# Antibody Fv variants against Protein yippee-like

The target is Protein yippee-like: MGLIYRRFLDGHSRVYCCSECKTHLSHSEALMSKAFQGHHGRAWLFHDVVNIIQGQPQDRPMTTGQHTVCDIFCINCQAVLGWKYEKAFEEDQKYKEGKFILERSLLCEVSA

The starting Fv, numbered sequentially along each chain: VH: EVTLKESGPALVKPTQTLTLTCTFSGFSMSTTGVGVGWIRQPPGKALEWLANIYHDDSKIYNPSLKNRLTISKDTSKNQVVLTMTNMDPVDTATYYCARIRRQTFDVWGQGTMVTVSS VL: DIQMTQSPSSLSASVGDRVTITCLASEDIYDNLAWYQQKPGKAPKLLIYAADTLESGVPSRFSGSGSGTDYTLTISSLQPEDFATYYCQQHRSIIFTFGGGTKVEIK

This is the structural model for those sequences.
Amino acid sequence: MGLIYRRFLDGHSRVYCCSECKTHLSHSEALMSKAFQGHHGRAWLFHDVVNIIQGQPQDRPMTTGQHTVCDIFCINCQAVLGWKYEKAFEEDQKYKEGKFILERSLLCEVSA
Amino acid sequence: EVTLKESGPALVKPTQTLTLTCTFSGFSMSTTGVGVGWIRQPPGKALEWLANIYHDDSKIYNPSLKNRLTISKDTSKNQVVLTMTNMDPVDTATYYCARIRRQTFDVWGQGTMVTVSS
Amino acid sequence: DIQMTQSPSSLSASVGDRVTITCLASEDIYDNLAWYQQKPGKAPKLLIYAADTLESGVPSRFSGSGSGTDYTLTISSLQPEDFATYYCQQHRSIIFTFGGGTKVEIK
Repeated sequence: MGLIYRRFLDGHSRVYCCSECKTHLSHSEALMSKAFQGHHGRAWLFHDVVNIIQGQPQDRPMTTGQHTVCDIFCINCQAVLGWKYEKAFEEDQKYKEGKFILERSLLCEVSA
Repeated sequence: EVTLKESGPALVKPTQTLTLTCTFSGFSMSTTGVGVGWIRQPPGKALEWLANIYHDDSKIYNPSLKNRLTISKDTSKNQVVLTMTNMDPVDTATYYCARIRRQTFDVWGQGTMVTVSS
Repeated sequence: DIQMTQSPSSLSASVGDRVTITCLASEDIYDNLAWYQQKPGKAPKLLIYAADTLESGVPSRFSGSGSGTDYTLTISSLQPEDFATYYCQQHRSIIFTFGGGTKVEIK
């Protein structure tokens, strides 16, 4: 059983929210890369994401090699948001482990 | 006040391994998205990024140099260490460490000049 | 790797001039561009991140603009302390790359 958690992100950072329910998910200081692709177009890599539920691990072949990922869902509205990398099998991809993908089309942005 | 300071040898012979230490103060390496990176600049030339290490020990290396670079941190000592193997005269440069925030280098050390020659 | 092509490599200008420096990325970087100022013998200083956001304490005569692959640093009225070398850096990717630099000199 995981913890259910809501946190409001504030300050001068740009805040990224679930597009369906406006639940805060991450912020500009946690953003690592915009050079990713998801199921719905562009995807962004983050060091940390809050207010999510993590699904079961699944192995996926990706263009950069085999990965183990967990889908992530908004804690408030259960919308699918992206995934968390649990394992990267290629050495040059291991920086992804423990990191989160949020699909850009599923985000909205507010000034905090 | 955030500060970083590079330390290490000023002179290295070809083929030797360079070890540089970045000692920092005024910020925590436990803050999400914070890191320390290394950048070098040969005399009169452009900046070249070398490696980053983040709060969660994630390590990213310049692909053209990754076989020669190792980055590590000791958060209890507020230090980041870079090693670069098989030094060559073309590696002569000023080496900087800098704090990473928002994927940019917002505070830099003063730099340390490393000369590689016989 | 995302290559950054910076132009011009050098320029001469007078105090009060409007100065424009450009940076071209080899692919779309989605406004993930930083600008740095470096004076001789000194470490670089961050001026702008995210293409157009001024770092705290940076004078308002500095501005950044652009999108896609084409980005510009503008100094609206050049001051004596602005004679320096300027570098762009893309931060879309976890693999950072710098431009070749633009030296701004006294005419």

All structures and binding outcomes here are computed predictions, and none has been measured.

## CDR-H2 and CDR-H1

The first candidate is heavy-chain I60->Y, in CDR-H2, where the isoleucine rests against target Y95. It scores below the starting design, which remains the baseline. The model cannot place the variant reliably, so there are no new contacts to inspect. A tyrosine ring may simply need more room than there is beside Y95.

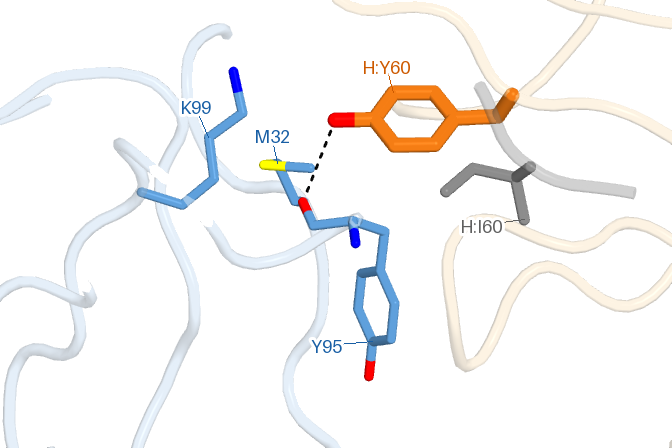
Heavy-chain I60->Y with target M32, Y95 and K99, showing the old side chain in gray, the new one in orange and target residues in blue. The close-ups each come from a single predicted structure, whose polar contacts are dashed; the text follows the consensus of the predictions, so the two can differ.

Heavy-chain G33->K changes a CDR-H1 glycine that only grazes target E29 and H47. The predicted effect is negative, and the binding geometry becomes uncertain. A lysine near a glutamate looks attractive on paper, but glycine takes almost no space and allows unusual backbone angles. Losing either property could outweigh the favorable charge.

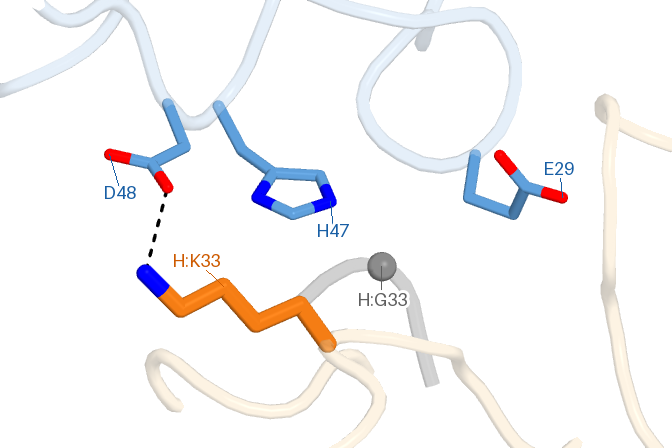
Heavy-chain G33->K, shown with target E29, H47 and D48.

## CDR-L1

Light-chain N32 lies against target K34, and N32->L swaps its amide for a hydrocarbon of similar size. This candidate ranks about level with the baseline and is not kept. Leucine makes the same kind of contact with K34, which suggests that the packing does not depend on a polar side chain.

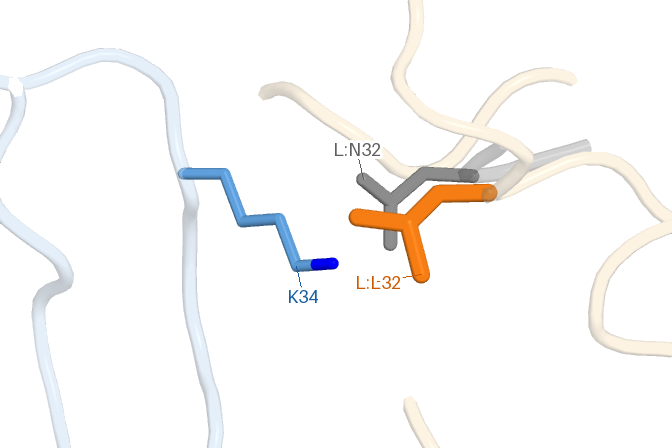
Light-chain N32->L, shown with target K34.

## CDR-H1 and CDR-H3

Next is heavy-chain T32->Y, at a CDR-H1 threonine that touches target A30, a helix residue. Predicted affinity is lower than the baseline's. No dependable structure of the complex emerges, but a plausible reading is that the loop sits too close to the helix to accept a large ring.

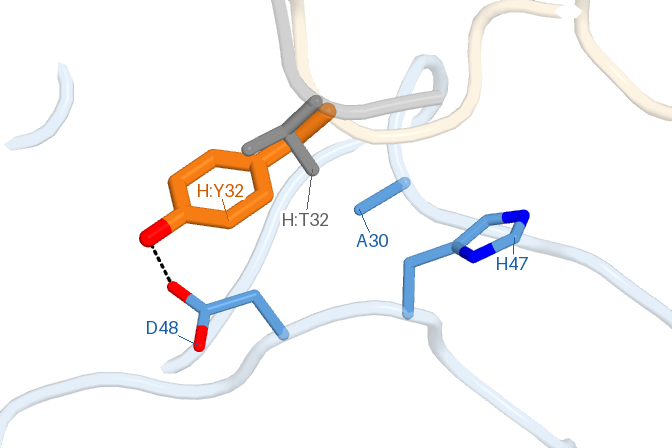
Heavy-chain T32->Y, shown with target A30, H47 and D48.

In CDR-H3, heavy-chain Q103 lies along target M32 and hydrogen bonds to its backbone. Q103->A cuts the side chain back to a methyl group. The candidate ranks worse, and its placement on the target is unresolved. Alanine has neither glutamine's reach nor its amide, so the hydrogen bond, the packing or both could account for the loss.

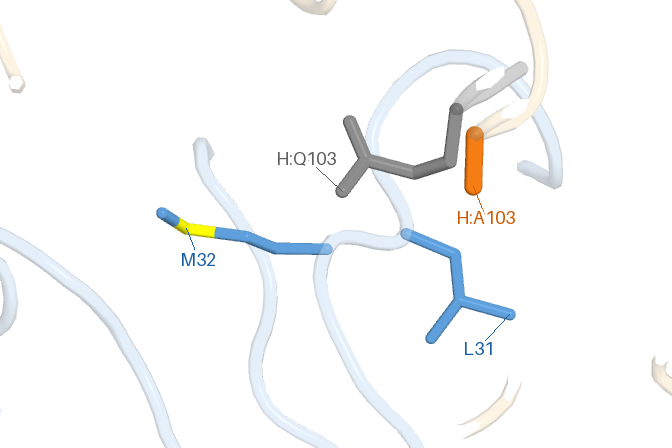
Heavy-chain Q103->A, shown with target L31 and M32.

Heavy-chain T32->S keeps the hydroxyl of the threonine next to target A30 and removes its methyl group. It is inferior by the score, so the baseline is still the starting design. The model settles on no clear binding mode. The methyl may help with packing or loop shape in this sequence background, though that is only a guess.

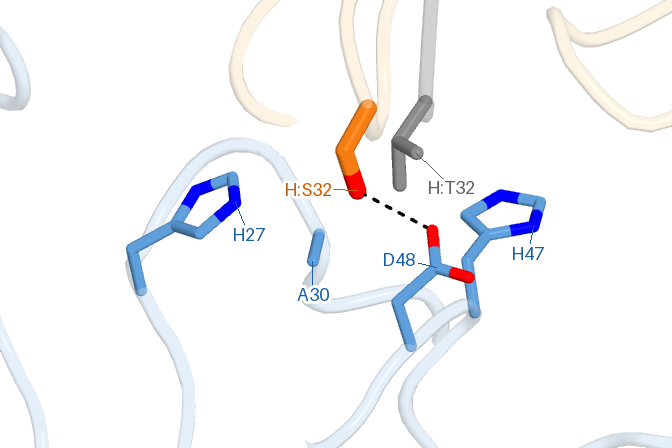
Heavy-chain T32->S, shown with target H27, A30, H47 and D48.

## CDR-L3 and CDR-L2

Light-chain R92->Y sits in CDR-L3. The arginine uses its backbone to hydrogen bond with target S33 and with the backbone of K34, and it also leans on K34 and A35. This candidate scores above the baseline and replaces it.

Tyrosine keeps all of those interactions and adds a hydrogen bond to target R42. Backbone hydrogen bonds can survive a side-chain swap as long as the loop holds its shape. The gain probably reflects the added bond, the removal of a positive charge from the neighborhood of target K34 and R42, or both.

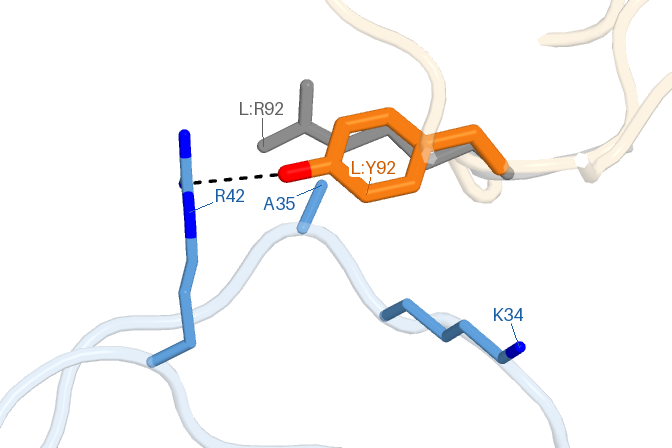
Light-chain R92->Y, shown with target K34, A35 and R42.

With that tyrosine carried forward, light-chain D52->W changes a CDR-L2 residue that has no lasting contact with the target. The predicted effect is neutral, and aspartate stays. Tryptophan does not engage the target either, so its large surface apparently has nothing to pack against from this position.

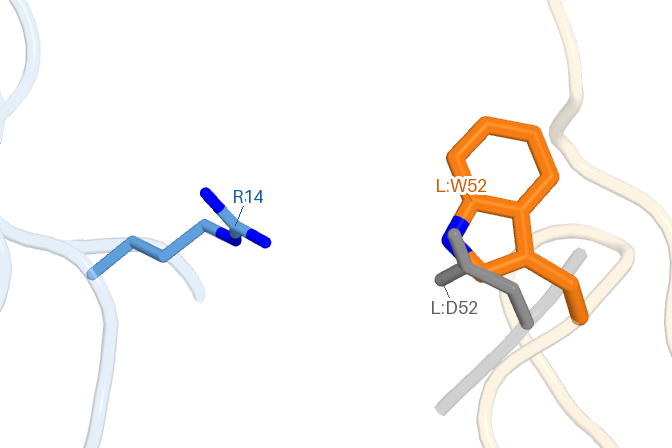
Light-chain D52->W, shown with target R14.

## CDR-H2 near target K99, and CDR-H1

Heavy-chain S58, in CDR-H2, hydrogen bonds to target K99. S58->I puts a branched hydrophobic side chain there. Predicted affinity is far lower, and the model finds no trustworthy arrangement of the complex. Isoleucine removes the hydroxyl and adds bulk next to a charged group, and either could be costly.

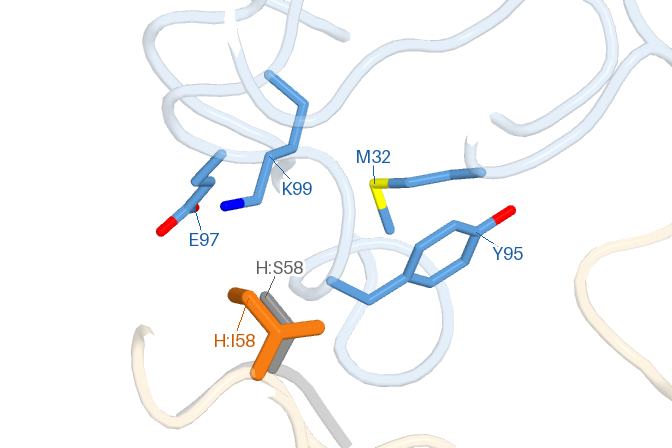
Heavy-chain S58->I, shown with target M32, Y95, E97 and K99.

The same target lysine forms a salt bridge with heavy-chain D56, and the next change is D56->S. The candidate ranks worse than the baseline. Serine still hydrogen bonds to K99, and heavy-chain S58 picks up a hydrogen bond to the backbone of target Y95. These neutral interactions seem not to make up for the lost charge pairing.

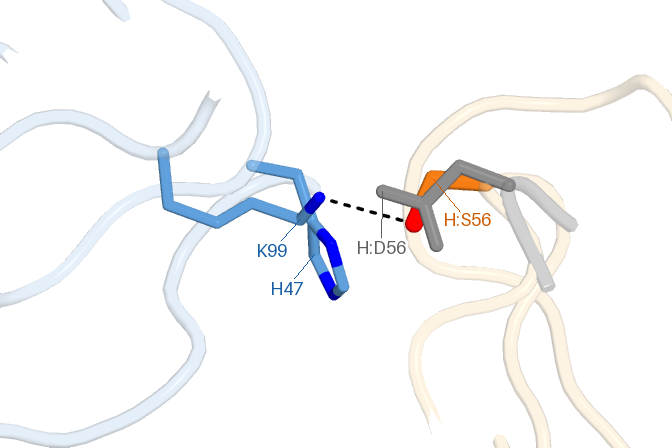
Heavy-chain D56->S, shown with target H47 and K99.

Heavy-chain T32->S comes up again, now on the baseline containing light-chain Y92, with the threonine still against target A30. It scores below that baseline. The bound geometry is too uncertain for contacts to explain the drop.

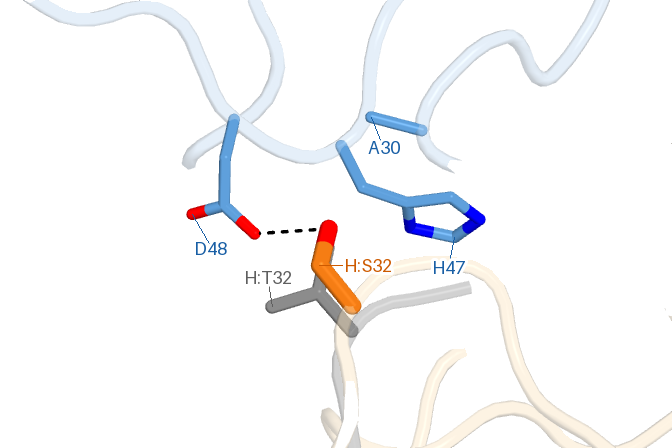
Heavy-chain T32->S, shown with target A30, H47 and D48.

Heavy-chain S58->D replaces the serine that hydrogen bonds to target K99 with a negatively charged residue. The predicted effect is strongly negative, and no well-defined complex results. Since a hydrophobic and an acidic replacement both fare badly, the position may require serine's small size and particular bonding geometry. Aspartate might also repel heavy-chain D56, which already pairs with that lysine.

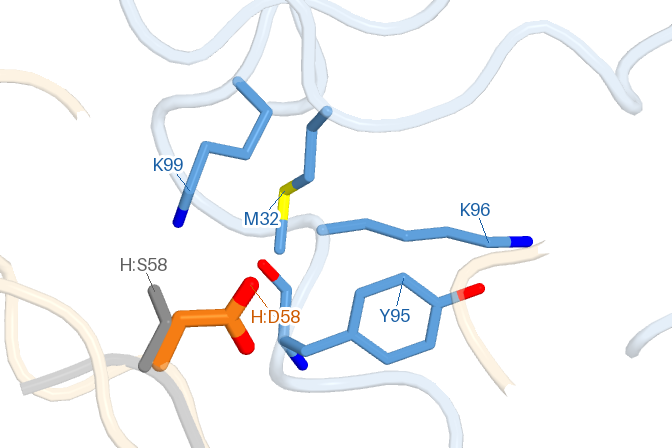
Heavy-chain S58->D laid onto the earlier design's pose, with target M32, Y95, K96 and K99.

## CDR-L1, CDR-H1 and CDR-L3

In the current baseline, light-chain Y30 of CDR-L1 lies against target R42 and hydrogen bonds to it. Y30->D trades the ring for a short acidic side chain. Predicted affinity is higher, and this candidate becomes the baseline.

The aspartate takes a different partner, contacting target K34 and forming a salt bridge with it. That pairing appears to be worth more than the tyrosine's contacts with R42. It also fits the result at light-chain position 92, since both changes make the binder more negative opposite a basic part of the target.

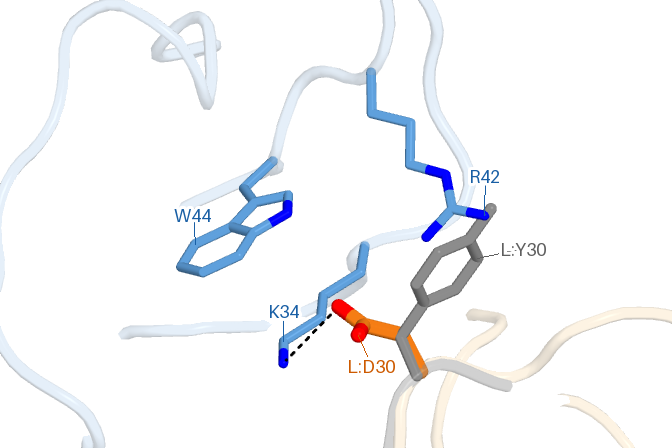
Light-chain Y30->D, shown with target K34, R42 and W44.

On the baseline carrying light-chain D30 and Y92, heavy-chain T32->S again trims the threonine that touches target A30. This time the candidate scores about the same, and threonine is retained. The serine is modelled with a hydrogen bond to target D48 in place of the A30 contact, which may be an even trade. The contacts do not explain why the same change ranks worse in the earlier backgrounds.

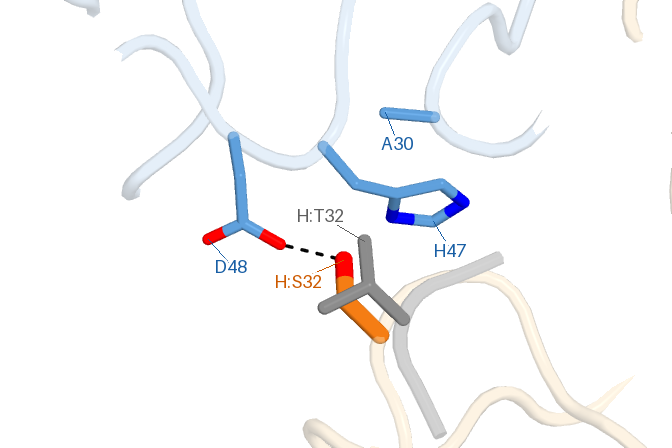
Heavy-chain T32->S, with target A30, H47 and D48 drawn alongside.

Light-chain I94, in CDR-L3, nestles against target M32 and Y95. I94->V shortens it by one carbon. The candidate is superior by the score and is carried forward as the baseline. Valine touches the same target residues, so the contacts alone give no reason for the gain. Perhaps the smaller side chain fits more comfortably while keeping the spot hydrophobic.

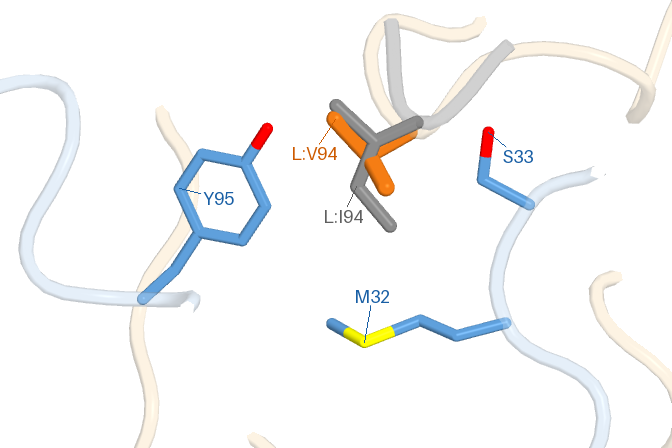
Light-chain I94->V, shown with target M32, S33 and Y95.

## Around target Y95, K34 and K99

Heavy-chain I60->K puts a long, charged side chain where isoleucine meets target Y95. It ranks worse than the baseline. Lysine still lies against Y95, so keeping a contact is not enough to keep the score. Taken with the tyrosine variant, this suggests that a compact aliphatic residue suits the position better than a longer one with a polar tip.

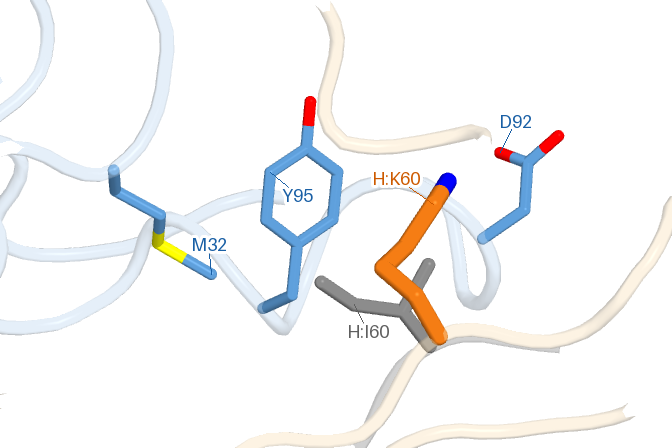
Heavy-chain I60->K, shown with target M32, D92 and Y95.

Light-chain D30->N removes the charge from the aspartate that touches and forms a salt bridge with target K34, while nearly preserving its shape. Predicted affinity is lower, so aspartate stays. Asparagine remains against K34 with a hydrogen bond in place of the salt bridge, and light-chain D28 gains a salt bridge to target R42. Because the side chains are so alike, the loss points to the charge at position 30, which the new pairing nearby apparently does not replace.

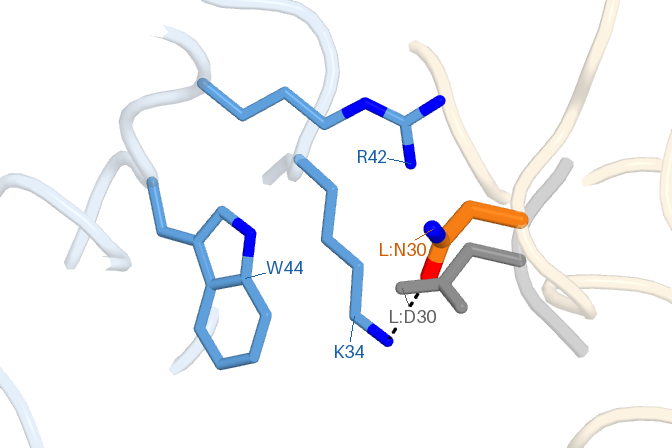
Light-chain D30->N, shown with target K34, R42 and W44.

In this baseline, heavy-chain S58 touches target Y95 as well as hydrogen bonding to K99. S58->W introduces the largest side chain available. The candidate scores far below the baseline and cannot be positioned with any certainty. Isoleucine, aspartate and tryptophan differ widely in chemistry, but all are larger than serine and lack its hydroxyl, so a tight site with a specific hydrogen bond is the simplest inference.

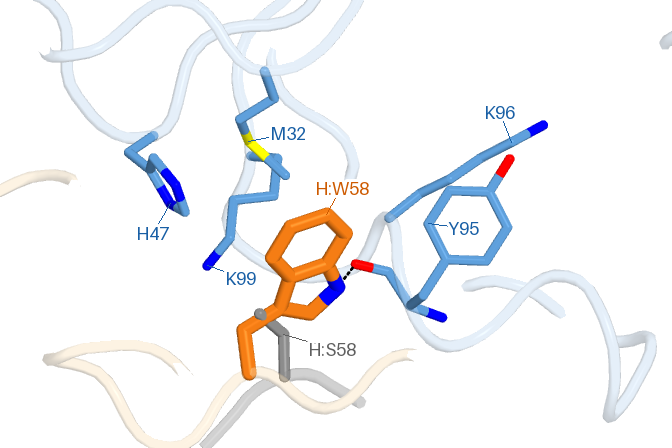
Heavy-chain S58->W, shown with target M32, H47, Y95, K96 and K99.

## The whole interface

The best design overall: VH: EVTLKESGPALVKPTQTLTLTCTFSGFSMSTTGVGVGWIRQPPGKALEWLANIYHDDSKIYNPSLKNRLTISKDTSKNQVVLTMTNMDPVDTATYYCARIRRQTFDVWGQGTMVTVSS VL: DIQMTQSPSSLSASVGDRVTITCLASEDIDDNLAWYQQKPGKAPKLLIYAADTLESGVPSRFSGSGSGTDYTLTISSLQPEDFATYYCQQHYSVIFTFGGGTKVEIK

It carries light-chain R92->Y, Y30->D and I94->V, with the heavy chain unchanged. It ranks far better than the start, and its interface is predicted with confidence. Some contacts shift at unchanged residues too. Heavy-chain K66, in the framework, forms a salt bridge with target D92, and heavy-chain Y54 now reaches target M32. The starting salt bridge from heavy-chain R101 to target E29 no longer appears.

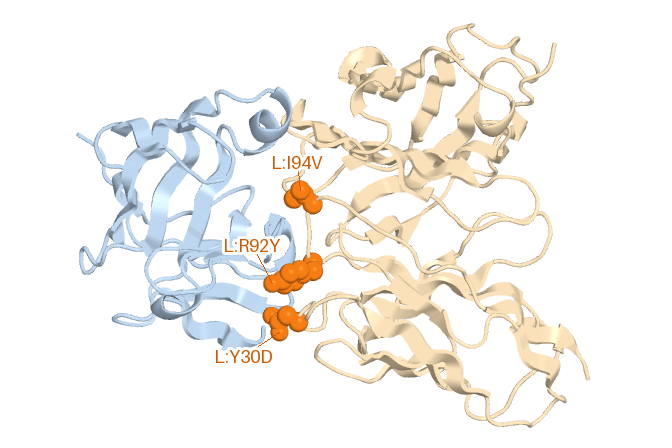
The final complex, with the target in pale blue, the binder in pale orange and the side chains that differ from the start as orange spheres.

Opposite target K34 and R42, the predictions favor a negative charge at light-chain position 30 and tyrosine over arginine at light-chain 92, whose backbone bonds to target S33 and K34. Around target M32 and Y95 they favor compact hydrophobic residues, namely valine at light-chain 94 and isoleucine at heavy-chain 60, along with a glutamine at heavy-chain 103 that can reach the M32 backbone. Target K99 is best served by aspartate at heavy-chain 56 and serine at heavy-chain 58. Heavy-chain Y54 and H55 against target H47, and heavy-chain R102 paired with target E29, complete the modelled interface, although no candidate tests them.

The clearest thing to avoid is a larger residue at heavy-chain 58, even one whose charge complements the target. The predictions also disfavor tyrosine at heavy-chain 32, lysine at heavy-chain 33, either of those at heavy-chain 60, and neutralizing the aspartates that pair with target K34 and K99. Serine at heavy-chain 32 is neutral at best, and extra hydrophobic surface at light-chain 32 or 52 brings no predicted benefit. Overall, the predictions favor well-placed acidic partners for those lysines, preserved backbone hydrogen bonds and modestly sized side chains where the surfaces meet closely.